Biochemist: The target is a DUF2267 domain-containing protein from Hyphomicrobiales.

Target sequence: MVEELVGRIQNKVGIDEETASRAVAIILHFLKSEAPPELIDRIVASIPGAGELMAEGEAPPKPGGLMGSITGMLGGLLDGGMGGIMAAFTMLSEAGLDMDQVQKVTREVIQFSREQAGDTLVDEVLGSIPGLARFAG

Starting minibinder: NSDEERDRRLRRFIEKLFRAIFKLLKALPSGDEEVEELRERLQDLRRGFRQAPPDEYEDYYFELLKFFHDVIRLKRRRKRRAEERARRRR

Predicted structure:
């Protein structure tokens, strides 16, 4: 099931499977860090393989990598609320995605979540994160 | 009320973004024209935000997210160039 989402992203965004899988994992982690986690748990439960993908995408930062450098500079700003979105943008940039690609991937994740978990649940998630509905709704 | 709570959350997020972008730009060299233009843009946005009514907060939030992403990509580009120079041997 999650493989179908990854395949759609490959086709519509024009990125390879590894990059698409990593982007999905980053976005799902972002959603769980910023939305009520029970809502994200329900969406992830509706997509077989999504939980496993999230676990695989939790790679430790490379020493001297972009994410490691940014984490050191920003310090505690990455903790709590806004920190999740800043971390997500940093990791997506490290994966090579530009802003247009980030927006397209996010839109595909949201659309697929609507198909699997229903519009009501997804609308609650979109409403809980400032700017998300405008960015990817 | 819930509108005031939403506005307060947005304001906190916007302030975090300003601080994050400032820290990222501060780590870049003085005298670089591209960096100085970005620093000036950040100052202009902060001045505008201080005068902004709450119904403009979402516009600032989205603009600052795009700005943050642009700065991250700039840092990535410069890091790659520095690594390439360090690897050159003849």
């Amino acid at each position: 099931m999650v493989e179908e989402l990854v395949g759609r992203i490959q086709n519509k965004v024009g990125i390879d499977e590894e990059t698409a899988s990593r982007a999905v994992a980053i976005i799902l982690h972002f959603l769980k860090s910023e939305a009520p986690p029970e809502l994200i748990d329900r969406i992830v439960a509706s997509i077989p393989g999504a939980g496993e993908l999230m676990a695989e995408g939790e790679a430790p930062p490379k020493p001297g990598g972009l994410m490691g450098s940014i984490t050191g500079m920003l310090g505690g700003l990455l903790d709590g609320g806004m920190g999740g979105i800043m971390a997500a943008f940093t990791m997506l940039s490290e994966a090579g995605l530009d802003m247009d690609q980030v927006q397209k991937v996010t839109r595909e994740v949201i659309q697929f979540s609507r198909e699997q978990a229903g519009d009501t649940l997804v609308d609650e998630v979109l409403g809980s994160i400032p700017g998300l509905a405008r960015f990817a709704g | 009320n819930s509108d005031e709570e939403r506005d307060r959350r947005l304001r906190r997020f916007i302030e975090k973004l300003f601080r994050a972008i400032f820290k990222l730009l501060k780590a870049l060299p003085s005298g670089d024209e591209e960096v100085e233009e970005l620093r000036e843009r950040l100052q202009d946005l902060r001045r505008g935000f201080r005068q902004a009514p709450p119904d403009e907060y979402e516009d600032y939030y989205f603009e600052l997210l795009k700005f943050f992403h642009d700065v991250i990509r700039l840092k990535r580009r410069r890091k790659r160039r520095a690594e390439e120079r360090a690897r050159r041997r003849r």

Structural biologist: Every structure here, and every gain, loss or lack of change, is computed rather than measured.

Biochemist: The first variant makes F13W, F68I, R76I and K79H in the binder. What happens?

Structural biologist: F13, in helix 1, touches target G81, M82 and P130. In helix 3, F68 rests against target L74, M86 and F89, while R76 and K79 hydrogen-bond to the backbone of target S93 and G64, respectively. The predicted effect is negative, and the binder has no reliable placement. Lost hydrogen bonds or altered hydrophobic fit could be responsible. The starting design remains the parent sequence.

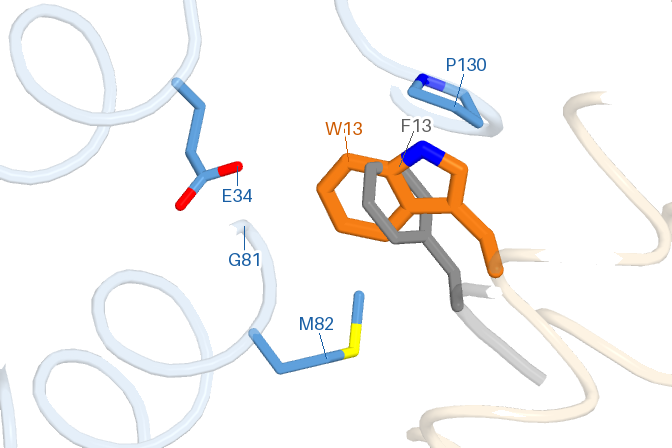
F13W near target G81, M82 and P130, with the old side chain gray, the new one orange and target residues blue. Throughout, dashed lines are the polar contacts of just the one model drawn; the description keeps to bonds found in a majority of the models.

Biochemist: What about R9Y with L10F?

Structural biologist: Both helix 1 residues lie against target P130. The predicted effect is positive, so both are kept. Y9 adds target M82, and F10 adds G131. Aromatic rings often sit well against proline, which may explain the pair's benefit.

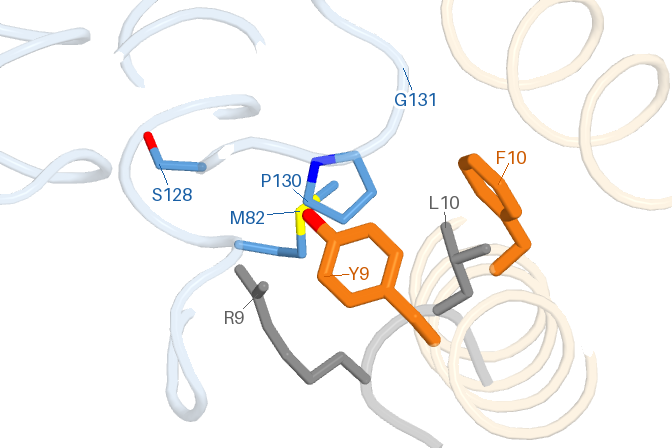
R9Y and L10F beside target M82, P130 and G131.

Biochemist: And H69Y alone?

Structural biologist: H69, in helix 3, meets target F89, S93, D98 and M99, and hydrogen-bonds to the backbone of F89 and L97. This substitution has a positive predicted effect and joins the parent sequence. Y69 keeps those neighbors, nestles against L97, and bonds to the backbone of S93 and L97. The larger ring probably fills this site better while still offering a polar group.

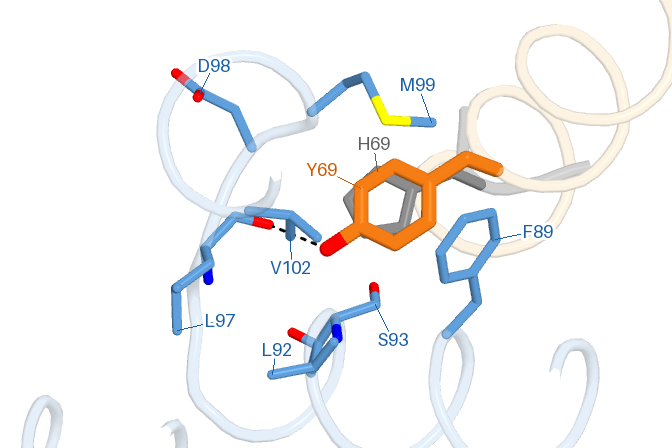
H69Y among target F89, S93, L97, D98 and M99.

Biochemist: How do R6L and F13N fare?

Structural biologist: In helix 1, R6 only grazes target P130, while F13 now contacts target M82 and I85. The predicted effect is positive, and both carry forward. L6 settles against P130, N13 retains only M82, and binder L17 and Y61 gain contact with M82. Leucine may suit the nonpolar proline, and a smaller residue at 13 may let its neighbors approach, but their contributions cannot be separated.

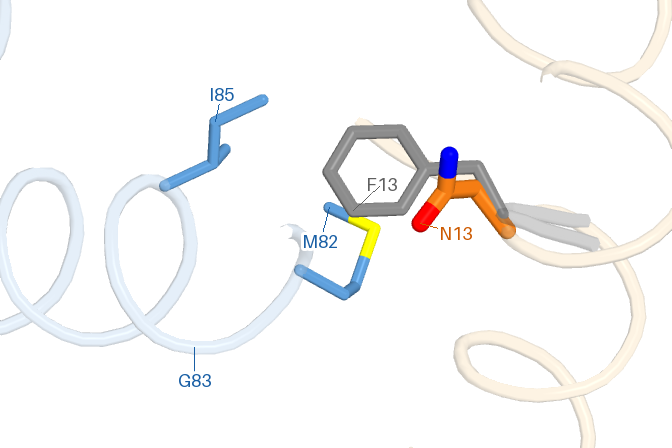
F13N near target M82 and I85.

Biochemist: Next come I72L, K79R and R90Q.

Structural biologist: Binder I72 touches target I70, K79 meets target G64 and G65, and R90, in the terminal loop, has no lasting contact. Together they have a positive predicted effect, giving a new parent sequence. L72 reaches target F89 and S93 as well as I70, R79 forms a salt bridge with target E94, and Q90 stays free. Leucine's different branching or the charge pairing could account for it.

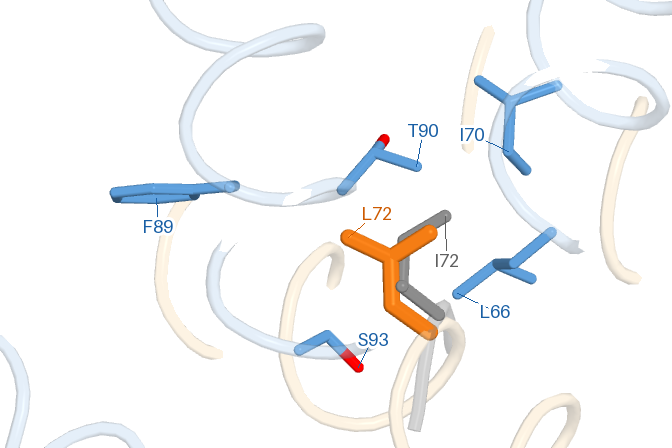
I72L beside target I70, F89 and S93.

Biochemist: What do Y9L, K16T, R46K and F62I do?

Structural biologist: Binder Y9 sits on target P130. K16 touches target M82 and bonds to the D79 backbone, R46 in helix 2 has no regular partner, and F62 in helix 3 meets target G131, R134 and F135. The predicted effect is positive, and all four are retained. L9, T16 and I62 keep the same packing partners, though the D79 bond goes. Binder F10 and L72 pick up target G131 and T90, respectively. Smaller side chains may allow closer seating, but the contacts give no clear explanation.

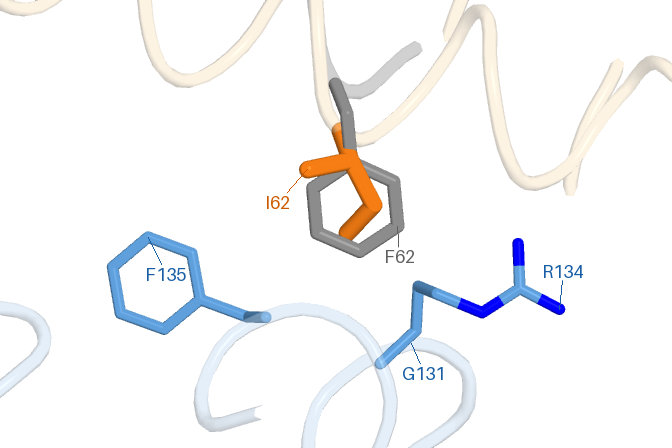
F62I against target G131, R134 and F135.

Biochemist: What about R88P?

Structural biologist: R88, at the end of binder helix 3, makes no persistent target contact. The predicted effect is neutral, so the parent sequence stands. P88 also stays clear of the target. Proline disrupts helices, but probably matters little so near the terminus.

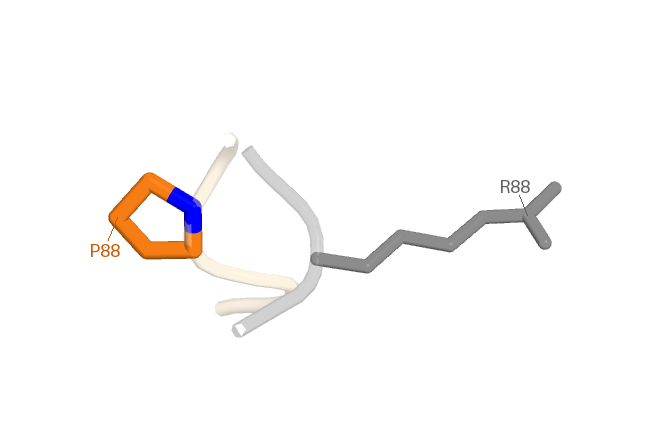
R88P, with the earlier binder laid onto the new pose and no target residue close enough to draw.

Biochemist: Suppose we combine E40R, D59E and R76K.

Structural biologist: Binder E40, in helix 2, has no stable partner. D59, in helix 3, forms a salt bridge with target R134, and R76 bonds to the backbone of target S93 and E94. With a neutral predicted effect, none is adopted. R40 stays free, E59 only brushes R134, and K76 keeps the backbone bonds, suggesting that lysine can do arginine's job there.

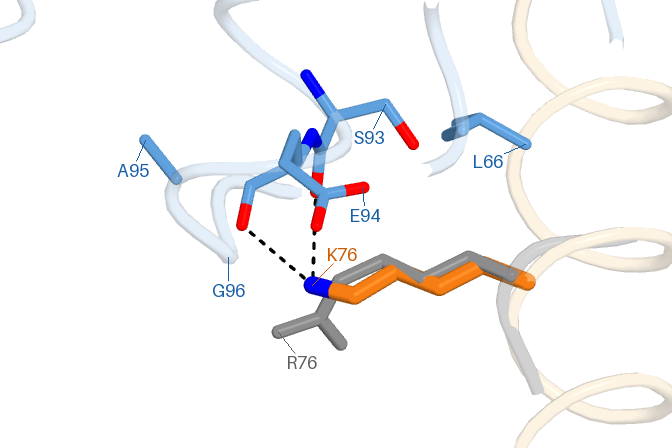
R76K near target S93 and E94.

Biochemist: And F10Q, E58Q, K66F and F68Y?

Structural biologist: Binder F10 covers target P130 and G131, E58 pairs with target R134, K66 touches target M99, and F68 lies against target L74, M86 and F89. The predicted effect is strongly negative, and the variant is dropped. Q10 loses its contacts, binder L6 and L9 leave P130, and Q58 cannot make the salt bridge. F66 adds target Q103, and Y68 hydrogen-bonds to target M86 and T90. Those gains may not offset the losses, or a hydroxyl may be costly in that largely nonpolar site.

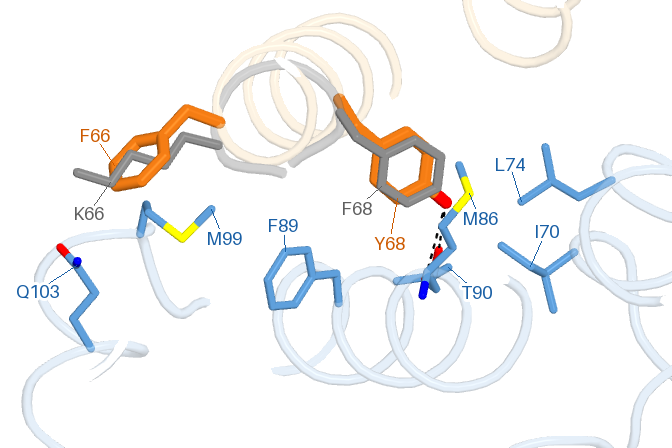
F68Y and K66F among target L74, M86, F89, T90, M99 and Q103.

Biochemist: How about Q43A with Y60F?

Structural biologist: Neither binder Q43, in helix 2, nor Y60, in helix 3, consistently touches the target. The predicted effect is neutral, and neither is kept. Their replacements also stay off the interface, which likely explains it.

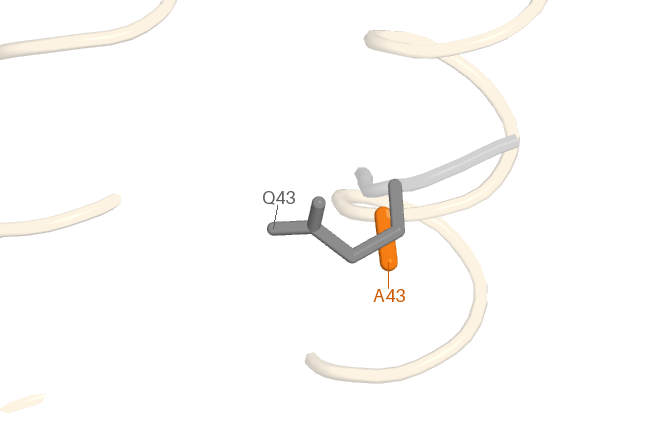
Q43A, with no target residue close enough to draw.

Biochemist: What if D59E and R76K come without E40R?

Structural biologist: In the parent sequence, D59 pairs with target R134, and R76 bonds to the backbone of target S93 and E94. The pair is neutral in its predicted effect and is set aside. E59 holds the salt bridge here and K76 keeps the bonds, so preserving each charge seems sufficient.

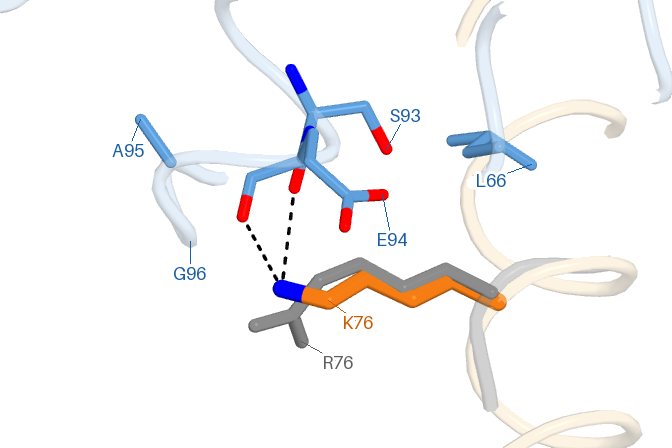
R76K beside target S93 and E94.

Biochemist: What follows from T16V, L65K, Y69D and L72Y?

Structural biologist: Binder T16 touches target M82, L65 meets target I85 and F89, and L72 contacts target I70, F89, T90 and S93. Y69 lies among target residues from F89 to V102, including L92 and M99. Here the predicted effect is strongly negative, with no dependable docking arrangement, so the parent sequence stays. Charges at 65 and 69 would face hydrophobic surface, and Y72 might crowd its site, but no single substitution can be blamed.

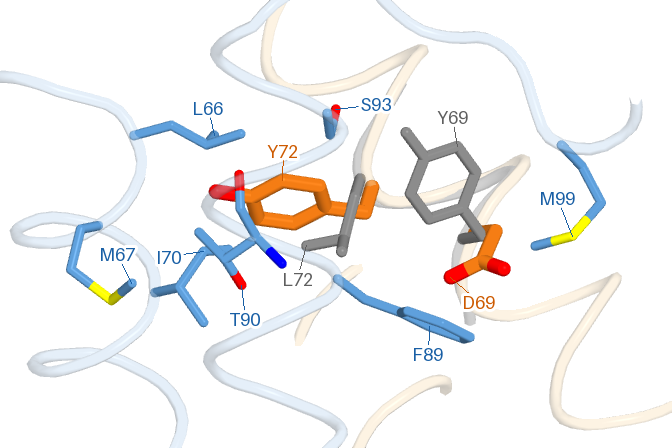
Y69D and L72Y laid onto the earlier pose, near target I70, F89, T90, S93 and M99.

Biochemist: And L6M, R19I, I62L and Y69K?

Structural biologist: Binder L6 touches target P130, R19 touches target L77, and I62 meets target G131, R134 and F135. Y69 occupies its site by target F89 and M99. A large negative predicted effect rules this variant out, and its placement is uncertain. As with Y69D, a charge replaces the ring, making position 69 a plausible cause, though neither variant isolates it.

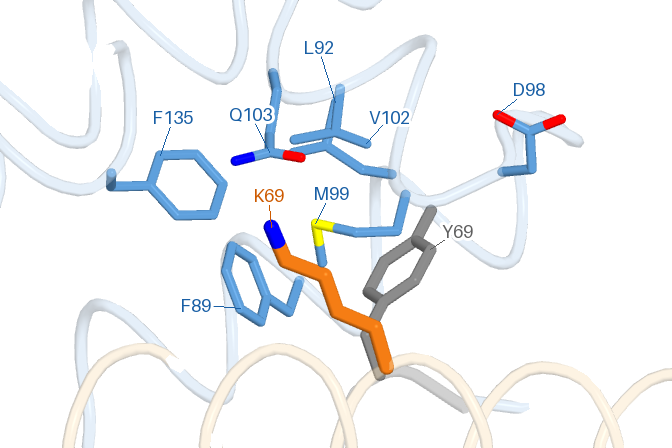
Y69K laid onto the earlier pose, near target F89, L92, D98, M99 and V102.

Biochemist: What about K75L with R76K?

Structural biologist: Binder K75 lies along target I70 and M73, while R76 bonds to the backbone of target S93 and E94. The predicted effect is neutral, leaving the parent sequence unchanged. L75 retains only M73, and K76 preserves the bonds. Lysine's carbon chain may already supply enough nonpolar contact at 75.

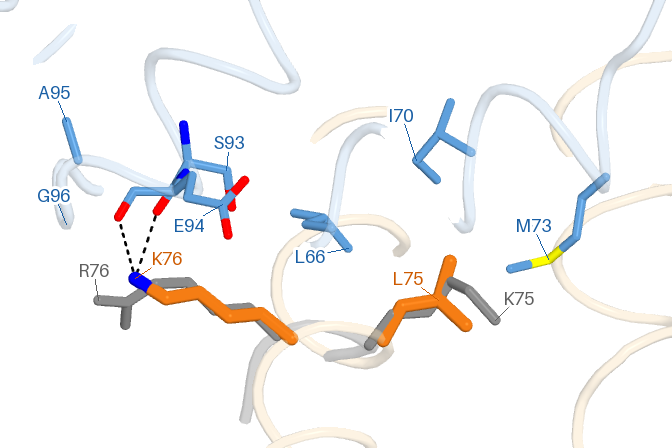
R76K and K75L near target I70, M73, S93 and E94.

Biochemist: And R76K by itself?

Structural biologist: Binder R76 donates hydrogen bonds to the backbone of target S93 and E94. Alone, the substitution has a neutral predicted effect and is not kept. K76 makes the same bonds and leans on E94, so either positively charged donor appears adequate.

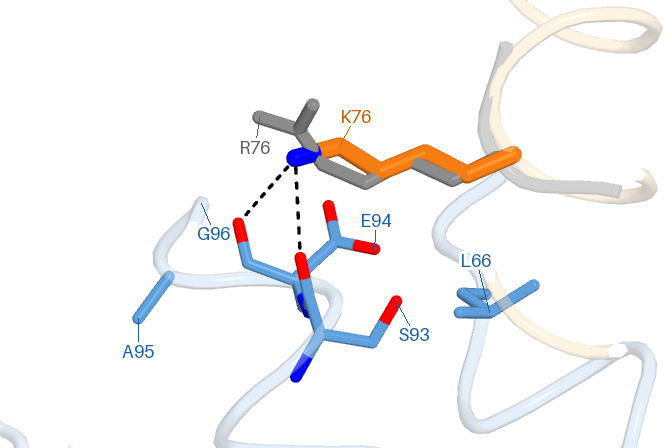
R76K next to target S93 and E94.

Biochemist: What does D59E do alone?

Structural biologist: Binder D59 forms the salt bridge with target R134. The predicted effect is neutral, so aspartate stays. E59 maintains the bridge, presumably because the flexible arginine accommodates either length.

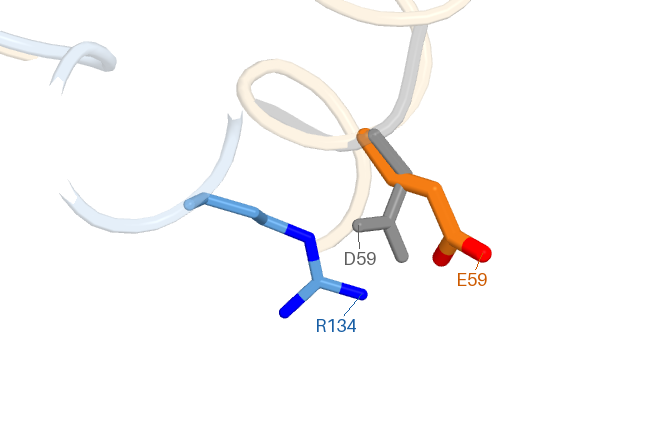
D59E beside target R134.

Biochemist: Which design comes out best?

Structural biologist: The sixth variant, which is predicted to be far better than the start and has a confidently modelled interface. Overall it carries R6L, R9L, L10F, F13N, K16T, R46K, F62I, H69Y, I72L, K79R and R90Q.

Final sequence: NSDEELDRLFRRNIETLFRAIFKLLKALPSGDEEVEELRERLQDLKRGFRQAPPDEYEDYYIELLKFFYDVLRLKRRRRRRAEERARRRQ

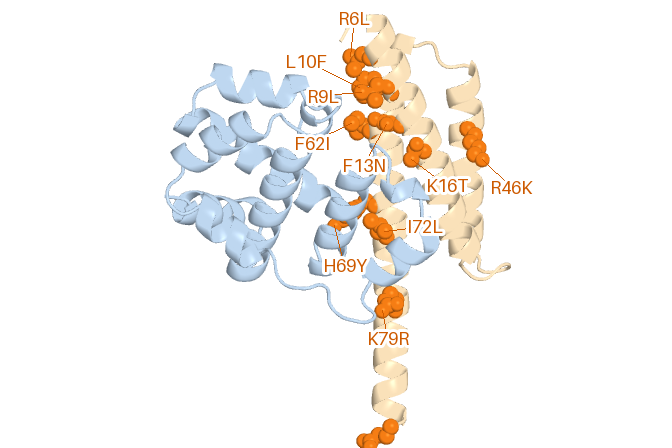
The final complex, with the target pale blue, the binder pale orange and side chains that differ from the start as orange spheres.

Biochemist: So what does this target want from a binder?

Structural biologist: The predictions favor a broad hydrophobic face across helices 1 and 3. Binder L6, L9 and F10 cover target P130, with modest side chains at 13 and 16 beside target M82. Nonpolar residues at 62, 65, 68 and 72 meet the surface formed by target I70, L74, I85, M86, F89 and F135. Tyrosine at 69, the only substitution shown to help on its own, combines packing with backbone hydrogen bonds.

Around that face, the models support acids at 58 and 59 opposite target R134, and basic donors at 73, 76 and 79 for the target backbone. R79 ends up by target G64, without its earlier E94 salt bridge. The predictions argue against charges at 65 or 69, a polar residue at 10 and replacing F68, although each of those warnings comes from combined substitutions.